# Designing a nanobody against ribosomal protein bS20

The target is small ribosomal subunit protein bS20 from unclassified Candidatus Omnitrophota.

Target sequence: MPNKKSAIKRMRRDQKKHEQNQAVLSELHTRFKKLVVLSESKGQGLGDEARFLISKLDKAVSQGVVPHGRADRKKSRIAKLIAKK

Starting nanobody, numbered sequentially rather than by an antibody scheme: QVQLVESGGGLVQAGDSLRVSCAGSGFTFRRYEMGWFRQAPGKEREFVASIEDEDDIRYADSVRGRFTISRDNAESMMYLQMNSLKPEDTAVYYCAAEEITEISSSEYGDFPYWGQGTQVTVSS

Predicted structure:
Amino acid sequence: MPNKKSAIKRMRRDQKKHEQNQAVLSELHTRFKKLVVLSESKGQGLGDEARFLISKLDKAVSQGVVPHGRADRKKSRIAKLIAKK
Amino acid sequence: QVQLVESGGGLVQAGDSLRVSCAGSGFTFRRYEMGWFRQAPGKEREFVASIEDEDDIRYADSVRGRFTISRDNAESMMYLQMNSLKPEDTAVYYCAAEEITEISSSEYGDFPYWGQGTQVTVSS
Repeated sequence: MPNKKSAIKRMRRDQKKHEQNQAVLSELHTRFKKLVVLSESKGQGLGDEARFLISKLDKAVSQGVVPHGRADRKKSRIAKLIAKK
Repeated sequence: QVQLVESGGGLVQAGDSLRVSCAGSGFTFRRYEMGWFRQAPGKEREFVASIEDEDDIRYADSVRGRFTISRDNAESMMYLQMNSLKPEDTAVYYCAAEEITEISSSEYGDFPYWGQGTQVTVSS
């Protein structure tokens, strides 16, 4: 006979963690899109935006939100965008 | 809206070659990572190959050395050249796409967009 109160509490905690992880992934996506636009338009601040995105990506790895290998592939892509200057 | 249409599937003999194609429309093709997945009857869909650009190509171990993925961004096409086909390669082959800027929690990517699939059948 499951403890109904404990099950509800666990479900709410899992929902909150999912929402937090999705917010991290959403911010990374938004920043990466901005970086691509800056690269294509030769806009100011490409290097600063790239450093910021890499910092956020490293934090996402340490938080367990993004696998290390996935992050490494995206950093390699970011490096290519900067080098085309 | 993103549309993906596969073509080129068919029935071939073991040891034959076959090329399947994927036409993309409704998006900027070069901004997407493109991939091939396959699903045999009664099995889970499995990764086959993916390509961001010529320097970032990945293959499943089961197809490495036999299959070659490529893309033509000017024509919005992706290809999978399948050589030395085996009966175990029999499956529905799916084209999939994900924005290169998407950073998912999945090692291979989540690939939110899919085609209808094309049947590849390899007889012995």

Nothing here is measured; every structure and outcome is a prediction.

## CDR3 around target H29 and R70

Problem: The starting nanobody is the first baseline. E102R reverses the charge of a CDR3 residue that makes a backbone hydrogen bond with target R70. Is this design a stronger or weaker binder?

Solution: Stronger, by prediction, and it becomes the baseline. Binder R102 keeps the same backbone bond, so the contacts do not explain the gain.

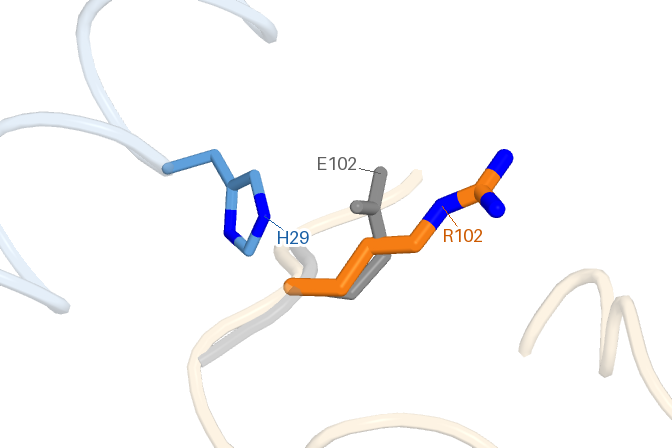
E102R near target H29, with the old side chain gray, the new one orange and the target residue blue. Dashes in these pictures mark polar contacts in a single prediction; the text counts only contacts that most of the models share.

Problem: Y108E replaces a binder tyrosine that only grazes target R70. How does it affect the bound state?

Solution: The modelled bound state is about as stable, so the baseline stays. E108 also grazes R70. Binder E107 gains contacts with target P67 and R70 while binder R102 loses its backbone bond, changes that may cancel out.

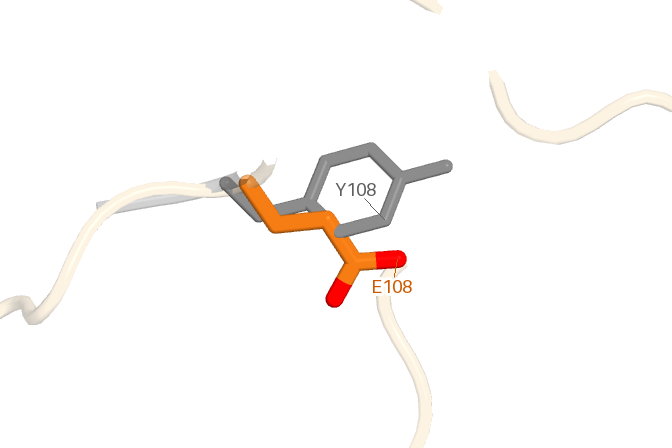
Y108E, with no target residue close enough to draw.

Problem: S105Y enlarges a binder serine lightly touching target L25, V65 and P67. Does binding improve?

Solution: No, predicted binding declines. Y105 rests against target V65, but binder R102 loses its backbone bond with target R70. The bulky ring may displace the loop.

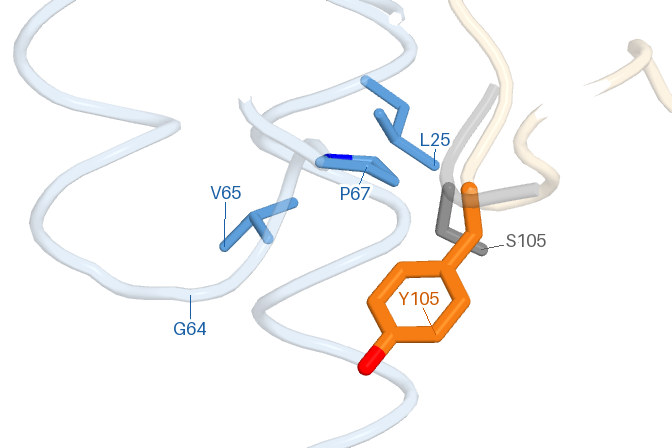
S105Y with target L25, G64, V65 and P67.

Problem: E98L/Y108E replaces a glutamate salt-bridged to target R70 and the tyrosine that grazes it. Is that bad news for binding?

Solution: No, good news: predicted binding rises, and the baseline is now E98L/E102R/Y108E. Both new residues only brush R70, and binder R102 loses its backbone bond there. However, binder T101 and R102 gain hydrogen bonds to target H29, and binder E52 pairs with target R77. Since Y108E alone is neutral, E98L probably drives the gain, perhaps by letting the loop settle toward H29.

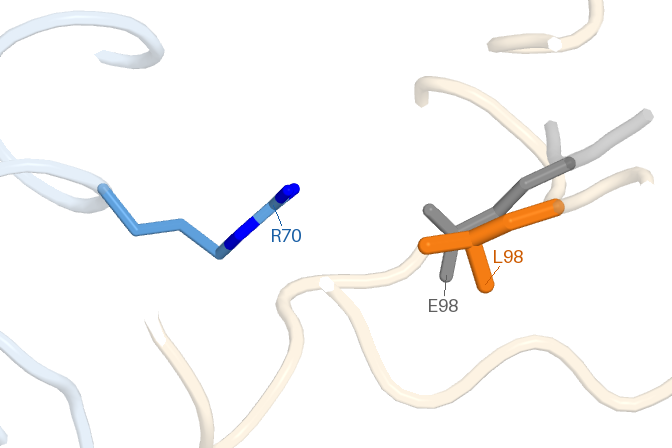
E98L beside target R70.

Problem: In T101V/R102K, both old residues hydrogen-bond to target H29, and T101 also lies against target F32 and K33. Is this a stronger or weaker binder than the baseline?

Solution: Neither; it is predicted to be about on par, and the baseline stays. V101 packs against H29, F32 and K33, while K102 skims H29. The lost hydrogen bonds seem dispensable, perhaps because valine preserves threonine's branched shape.

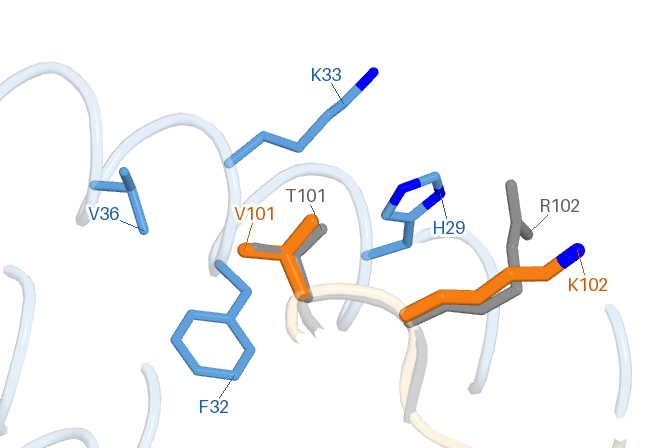
T101V/R102K with target H29, F32, K33 and V36.

Problem: R102H/S104Y replaces the arginine bonded to target H29 and a serine resting on target R70. What is the impact on the bound state?

Solution: The modelled bound state is greatly destabilised. H102 and Y104 make only glancing contacts, and salt bridges from binder E33 and E52 to target R70 and R77 disappear, although binder R30 gains one with target E40. The binder may shift, but neither edit can be singled out.

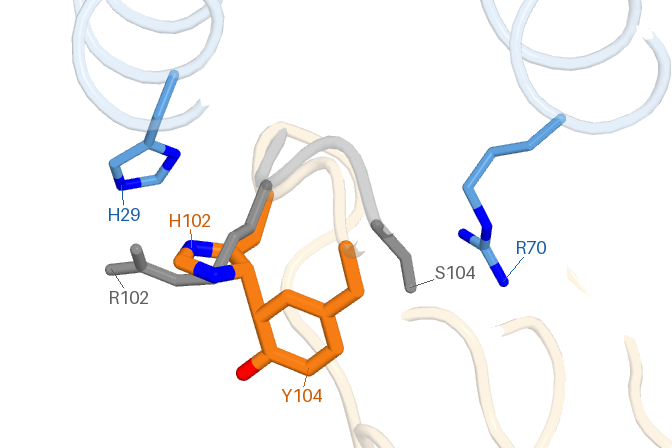
R102H/S104Y with target H29 and R70.

Problem: R102K/S105L changes the same partner of target H29, plus the serine near target L25, V65 and P67. Does binding improve on the baseline?

Solution: No, predicted binding declines sharply. L105 meets L25 and V65, but K102 hardly reaches H29, and binder S104 no longer packs against target R70. The added hydrophobic contact may come at the expense of the loop's fit.

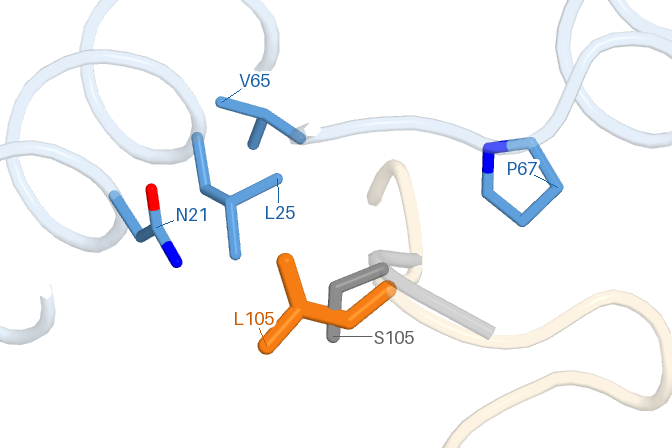
S105L with target N21, L25, V65 and P67.

Problem: L98E/R102K restores glutamate where leucine grazes target R70, and swaps the arginine bonded to target H29 for lysine. Is this bad news?

Solution: Yes, predicted binding suffers. E98 regains its salt bridge, and K102 lies against H29. Binder S104 trades packing for a hydrogen bond with R70, while binder S106 and E107 lose their backbone bonds to it. Glutamate may draw R70 away from those partners.

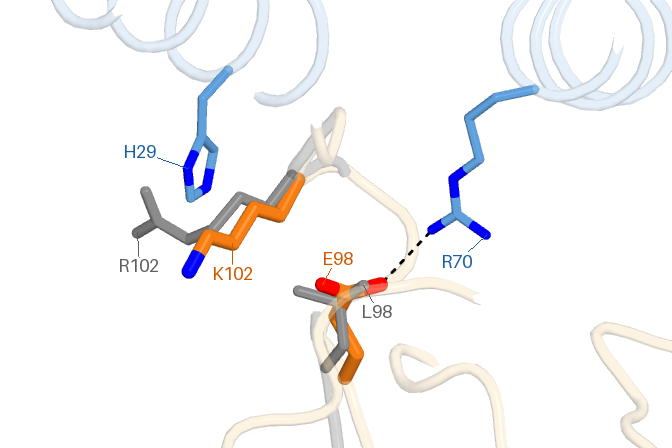
L98E/R102K with target H29 and R70.

## CDR3 at the hydrophobic patch and its rim

Problem: T101M lengthens a binder residue that bonds to target H29 and contacts target F32 and K33. Is the design stronger or weaker?

Solution: Weaker, by prediction. M101 keeps the backbone bond and packing and reaches target V36, but loses the side-chain bond to H29. Valine is tolerated without that bond, so methionine's length or flexibility is the likelier cause.

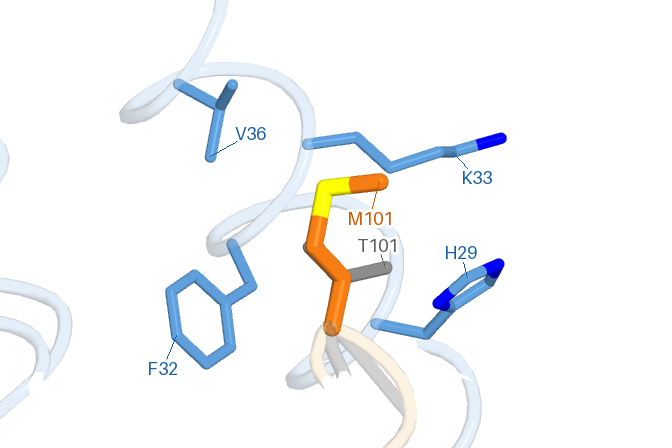
T101M with target H29, F32, K33 and V36.

Problem: I103T puts threonine in place of an isoleucine nestled among target L28, F32, L57, V66 and K74. What happens to the bound state?

Solution: It is predicted to be greatly destabilised. T103 merely brushes target L25, and binder D53 and D55 lose their salt bridges to target K80. A small polar side chain probably cannot anchor the loop in this hydrophobic pocket.

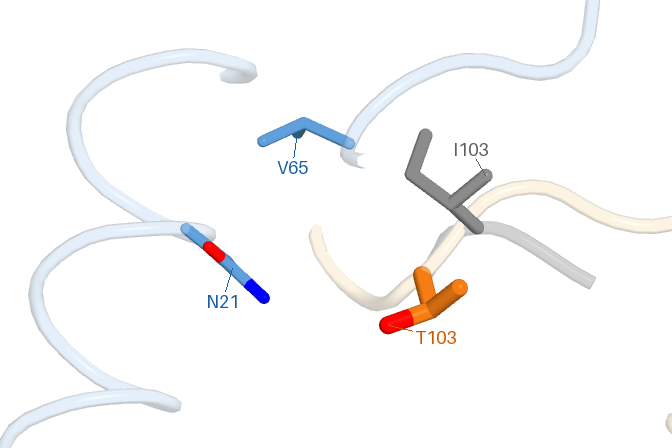
I103T with target N21 and V65, the old binder overlaid on the new pose.

Problem: I103L/E107W changes that isoleucine and a glutamate that contacts target P67, hydrogen-bonds to the backbone of target G69 and R70, and pairs with target R73. Does binding improve?

Solution: No, predicted binding falls steeply. L103 keeps target L28, L57 and K74 but loses F32 and V66, while W107 only skims R70. Poorer pocket filling and the lost polar network could both contribute.

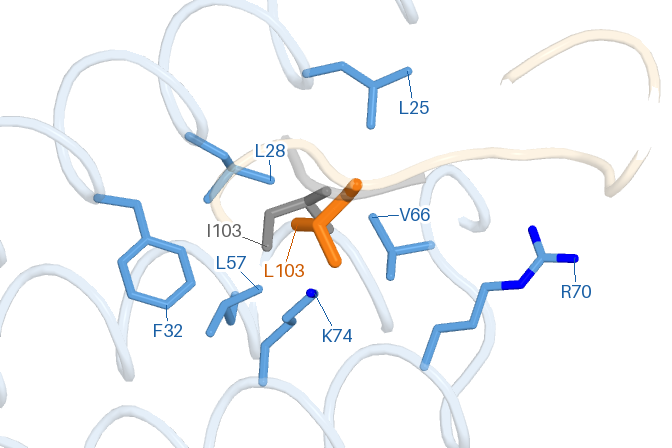
I103L with target L28, F32, L57, V66 and K74.

Problem: R102K alone replaces the arginine that bonds to and leans on target H29. Is that bad news for binding?

Solution: No, the prediction is neutral, and the baseline stays. K102 still leans on H29, though its hydrogen bond and the backbone bond from binder T101 are gone. Lysine seems an adequate substitute, which points to S105L and L98E as the costly edits in the earlier pairs.

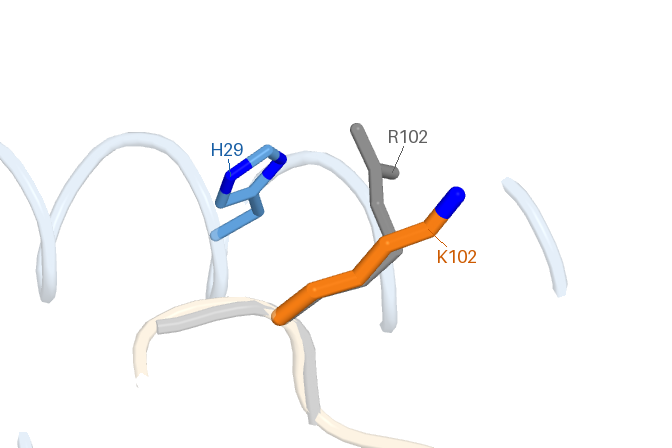
R102K beside target H29.

## The binder's loops along both target helices

Problem: S104Y/S106G replaces two serines, the first resting on target R70 and the second making a backbone bond with it. Is this a stronger or weaker binder?

Solution: Far weaker, by prediction. Both new residues make backbone bonds with R70, yet binder E33 and E52 lose their bridges to target R70 and R77. The same losses in R102H/S104Y cast suspicion on tyrosine's bulk, although S104Y is not tested alone.

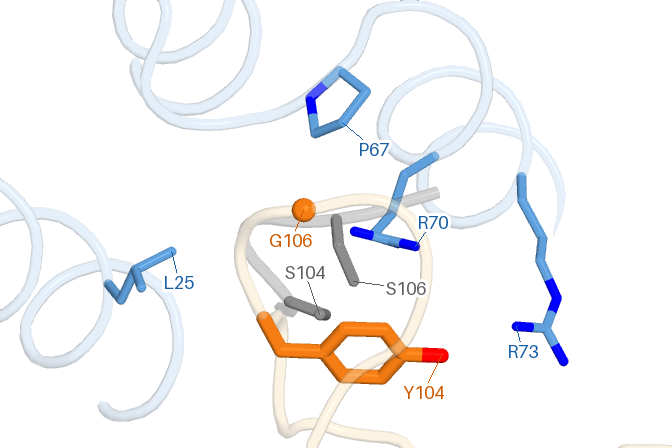
S104Y/S106G with target L25, P67, R70 and R73.

Problem: E33W/D56E alters a CDR1 glutamate salt-bridged to target R70 and a CDR2 aspartate salt-bridged to target R73. How does the bound state respond?

Solution: The modelled complex is greatly destabilised. Both bridges vanish: W33 scarcely meets R70, and E56 only lies against R73. Binder S104 and E107 also lose contacts, suggesting that the disturbance spreads into CDR3.

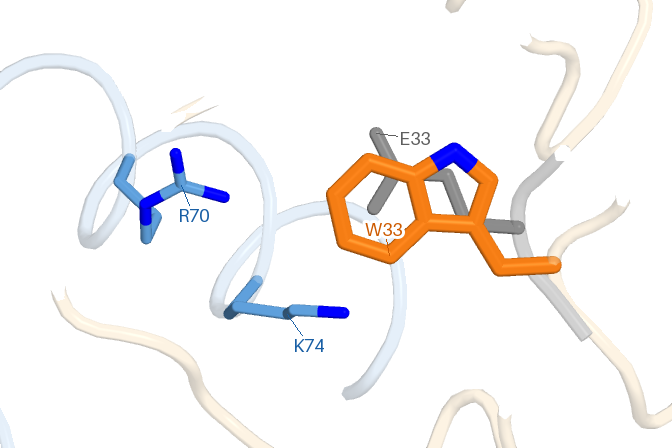
E33W with target R70 and K74.

Problem: I103W puts a large aromatic ring where isoleucine contacts target L28, F32, L57, V66 and K74. Does binding improve?

Solution: No, predicted binding declines greatly. W103 keeps most of those partners, adds target H29 and bonds to the backbone of L28, but loses V66. The contacts alone do not explain so large a drop; the ring may be too big to fit comfortably.

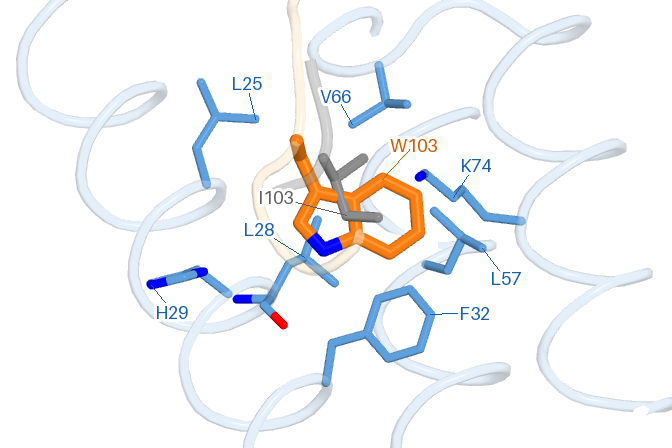
I103W with target L28, H29, F32, L57, V66 and K74.

Problem: E107A trims the binder glutamate that engages target P67, G69, R70 and R73. Is this bad news?

Solution: Yes, predicted binding suffers. A107 retains only faint contact with P67, R70 and R73. The carboxylate probably matters because it can both accept backbone hydrogen bonds at the start of a helix and pair with arginine.

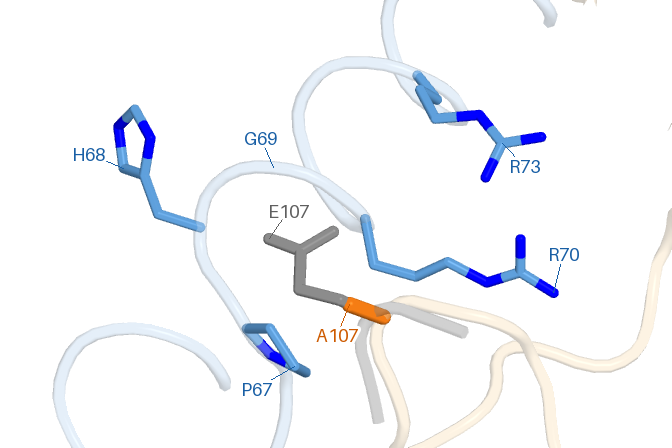
E107A with target P67, H68, G69, R70 and R73.

Problem: T101L/S105A replaces the threonine against target H29, F32 and K33 and the serine near target L25, V65 and P67. Is the design stronger or weaker?

Solution: It is predicted to be weaker. L101 reaches target V36 but loses the side-chain bond to H29, and binder R31 loses its bridge to target E40. A105 keeps serine's light contacts. The resemblance to T101M suggests leucine is too long, though the edits are not separated.

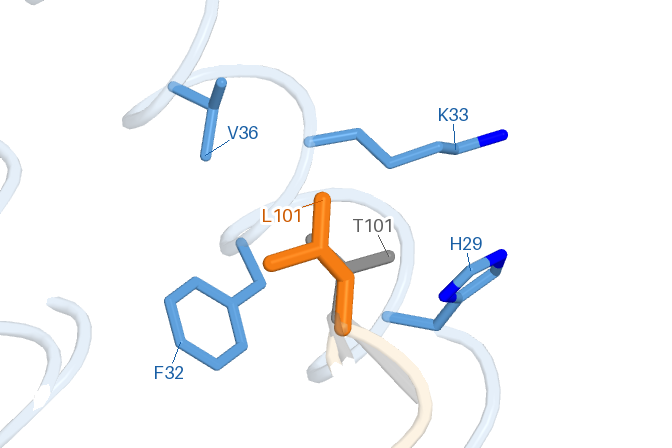
T101L with target H29, F32, K33 and V36.

## Around target R73

Problem: D56E alone lengthens the aspartate that packs against target R73 and forms a salt bridge with it. Does binding improve?

Solution: No, predicted binding is on a par, and the baseline stays. E56 keeps the packing without the bridge. That bridge therefore seems dispensable, implicating E33W in the large loss from E33W/D56E.

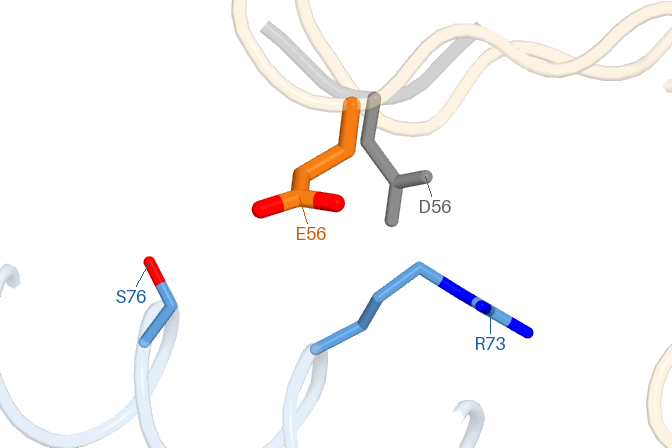
D56E with target R73 and S76.

Problem: R58Y/G109L replaces a binder arginine close to the like charges of target R70 and R73, and a glycine grazing R70. Is that bad news for binding?

Solution: Yes, predicted binding suffers badly. Y58 lies against R73 and L109 brushes both arginines, but binder E52 and D56 lose bridges to target R77 and R73, and binder S104 loses its packing on R70. Any relief of repulsion seems outweighed by a poorer fit, which either edit could cause.

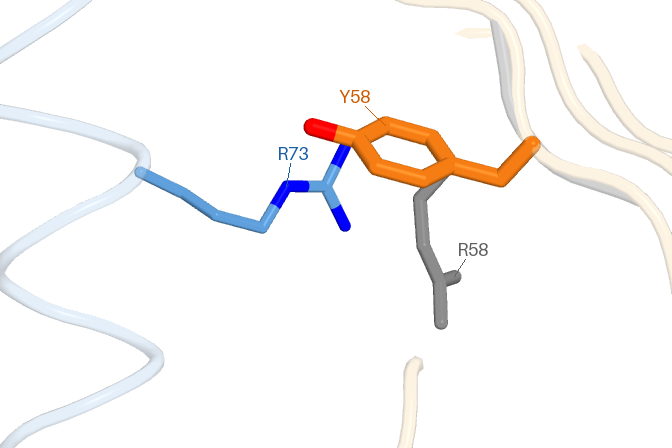
R58Y with target R73, the old binder overlaid on the new pose.

## What the target wants

The best design is E98L/E102R/Y108E, with a confidently modelled interface and far better predicted binding than the start.

Final sequence: QVQLVESGGGLVQAGDSLRVSCAGSGFTFRRYEMGWFRQAPGKEREFVASIEDEDDIRYADSVRGRFTISRDNAESMMYLQMNSLKPEDTAVYYCAALEITRISSSEEGDFPYWGQGTQVTVSS

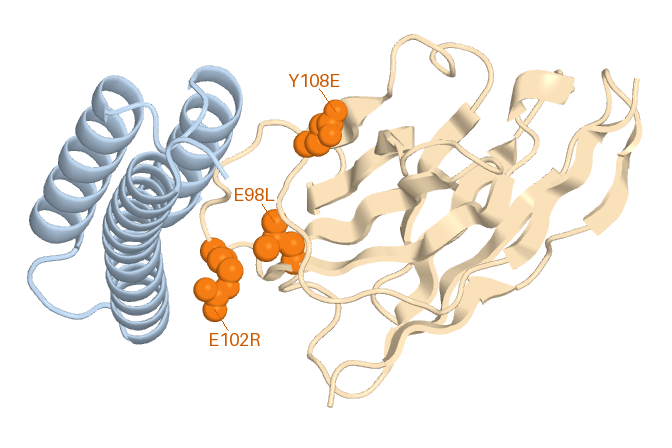
The final complex, with the target pale blue, the binder pale orange and the changed side chains as orange spheres.

The predictions favor isoleucine at binder position 103, filling the pocket formed by target L28, F32, L57, V66 and K74. Beside it, they favor compact, branched threonine or valine at 101, and arginine or lysine at 102 against target H29.

The target's basic helix is best met by acidic residues, particularly binder E107 and probably E33, with binder E52, D53 and D55 supplying further modelled bridges to target K74, R77 and K80. Placement matters, however: leucine is favored over glutamate at 98, despite the lost salt bridge.

The predictions argue against shrinking or enlarging the anchor at 103, lengthening 101, or replacing the small serines at 104 and 105 with bulky residues. An extra contact appears to be worth little if it unsettles the rest of CDR3.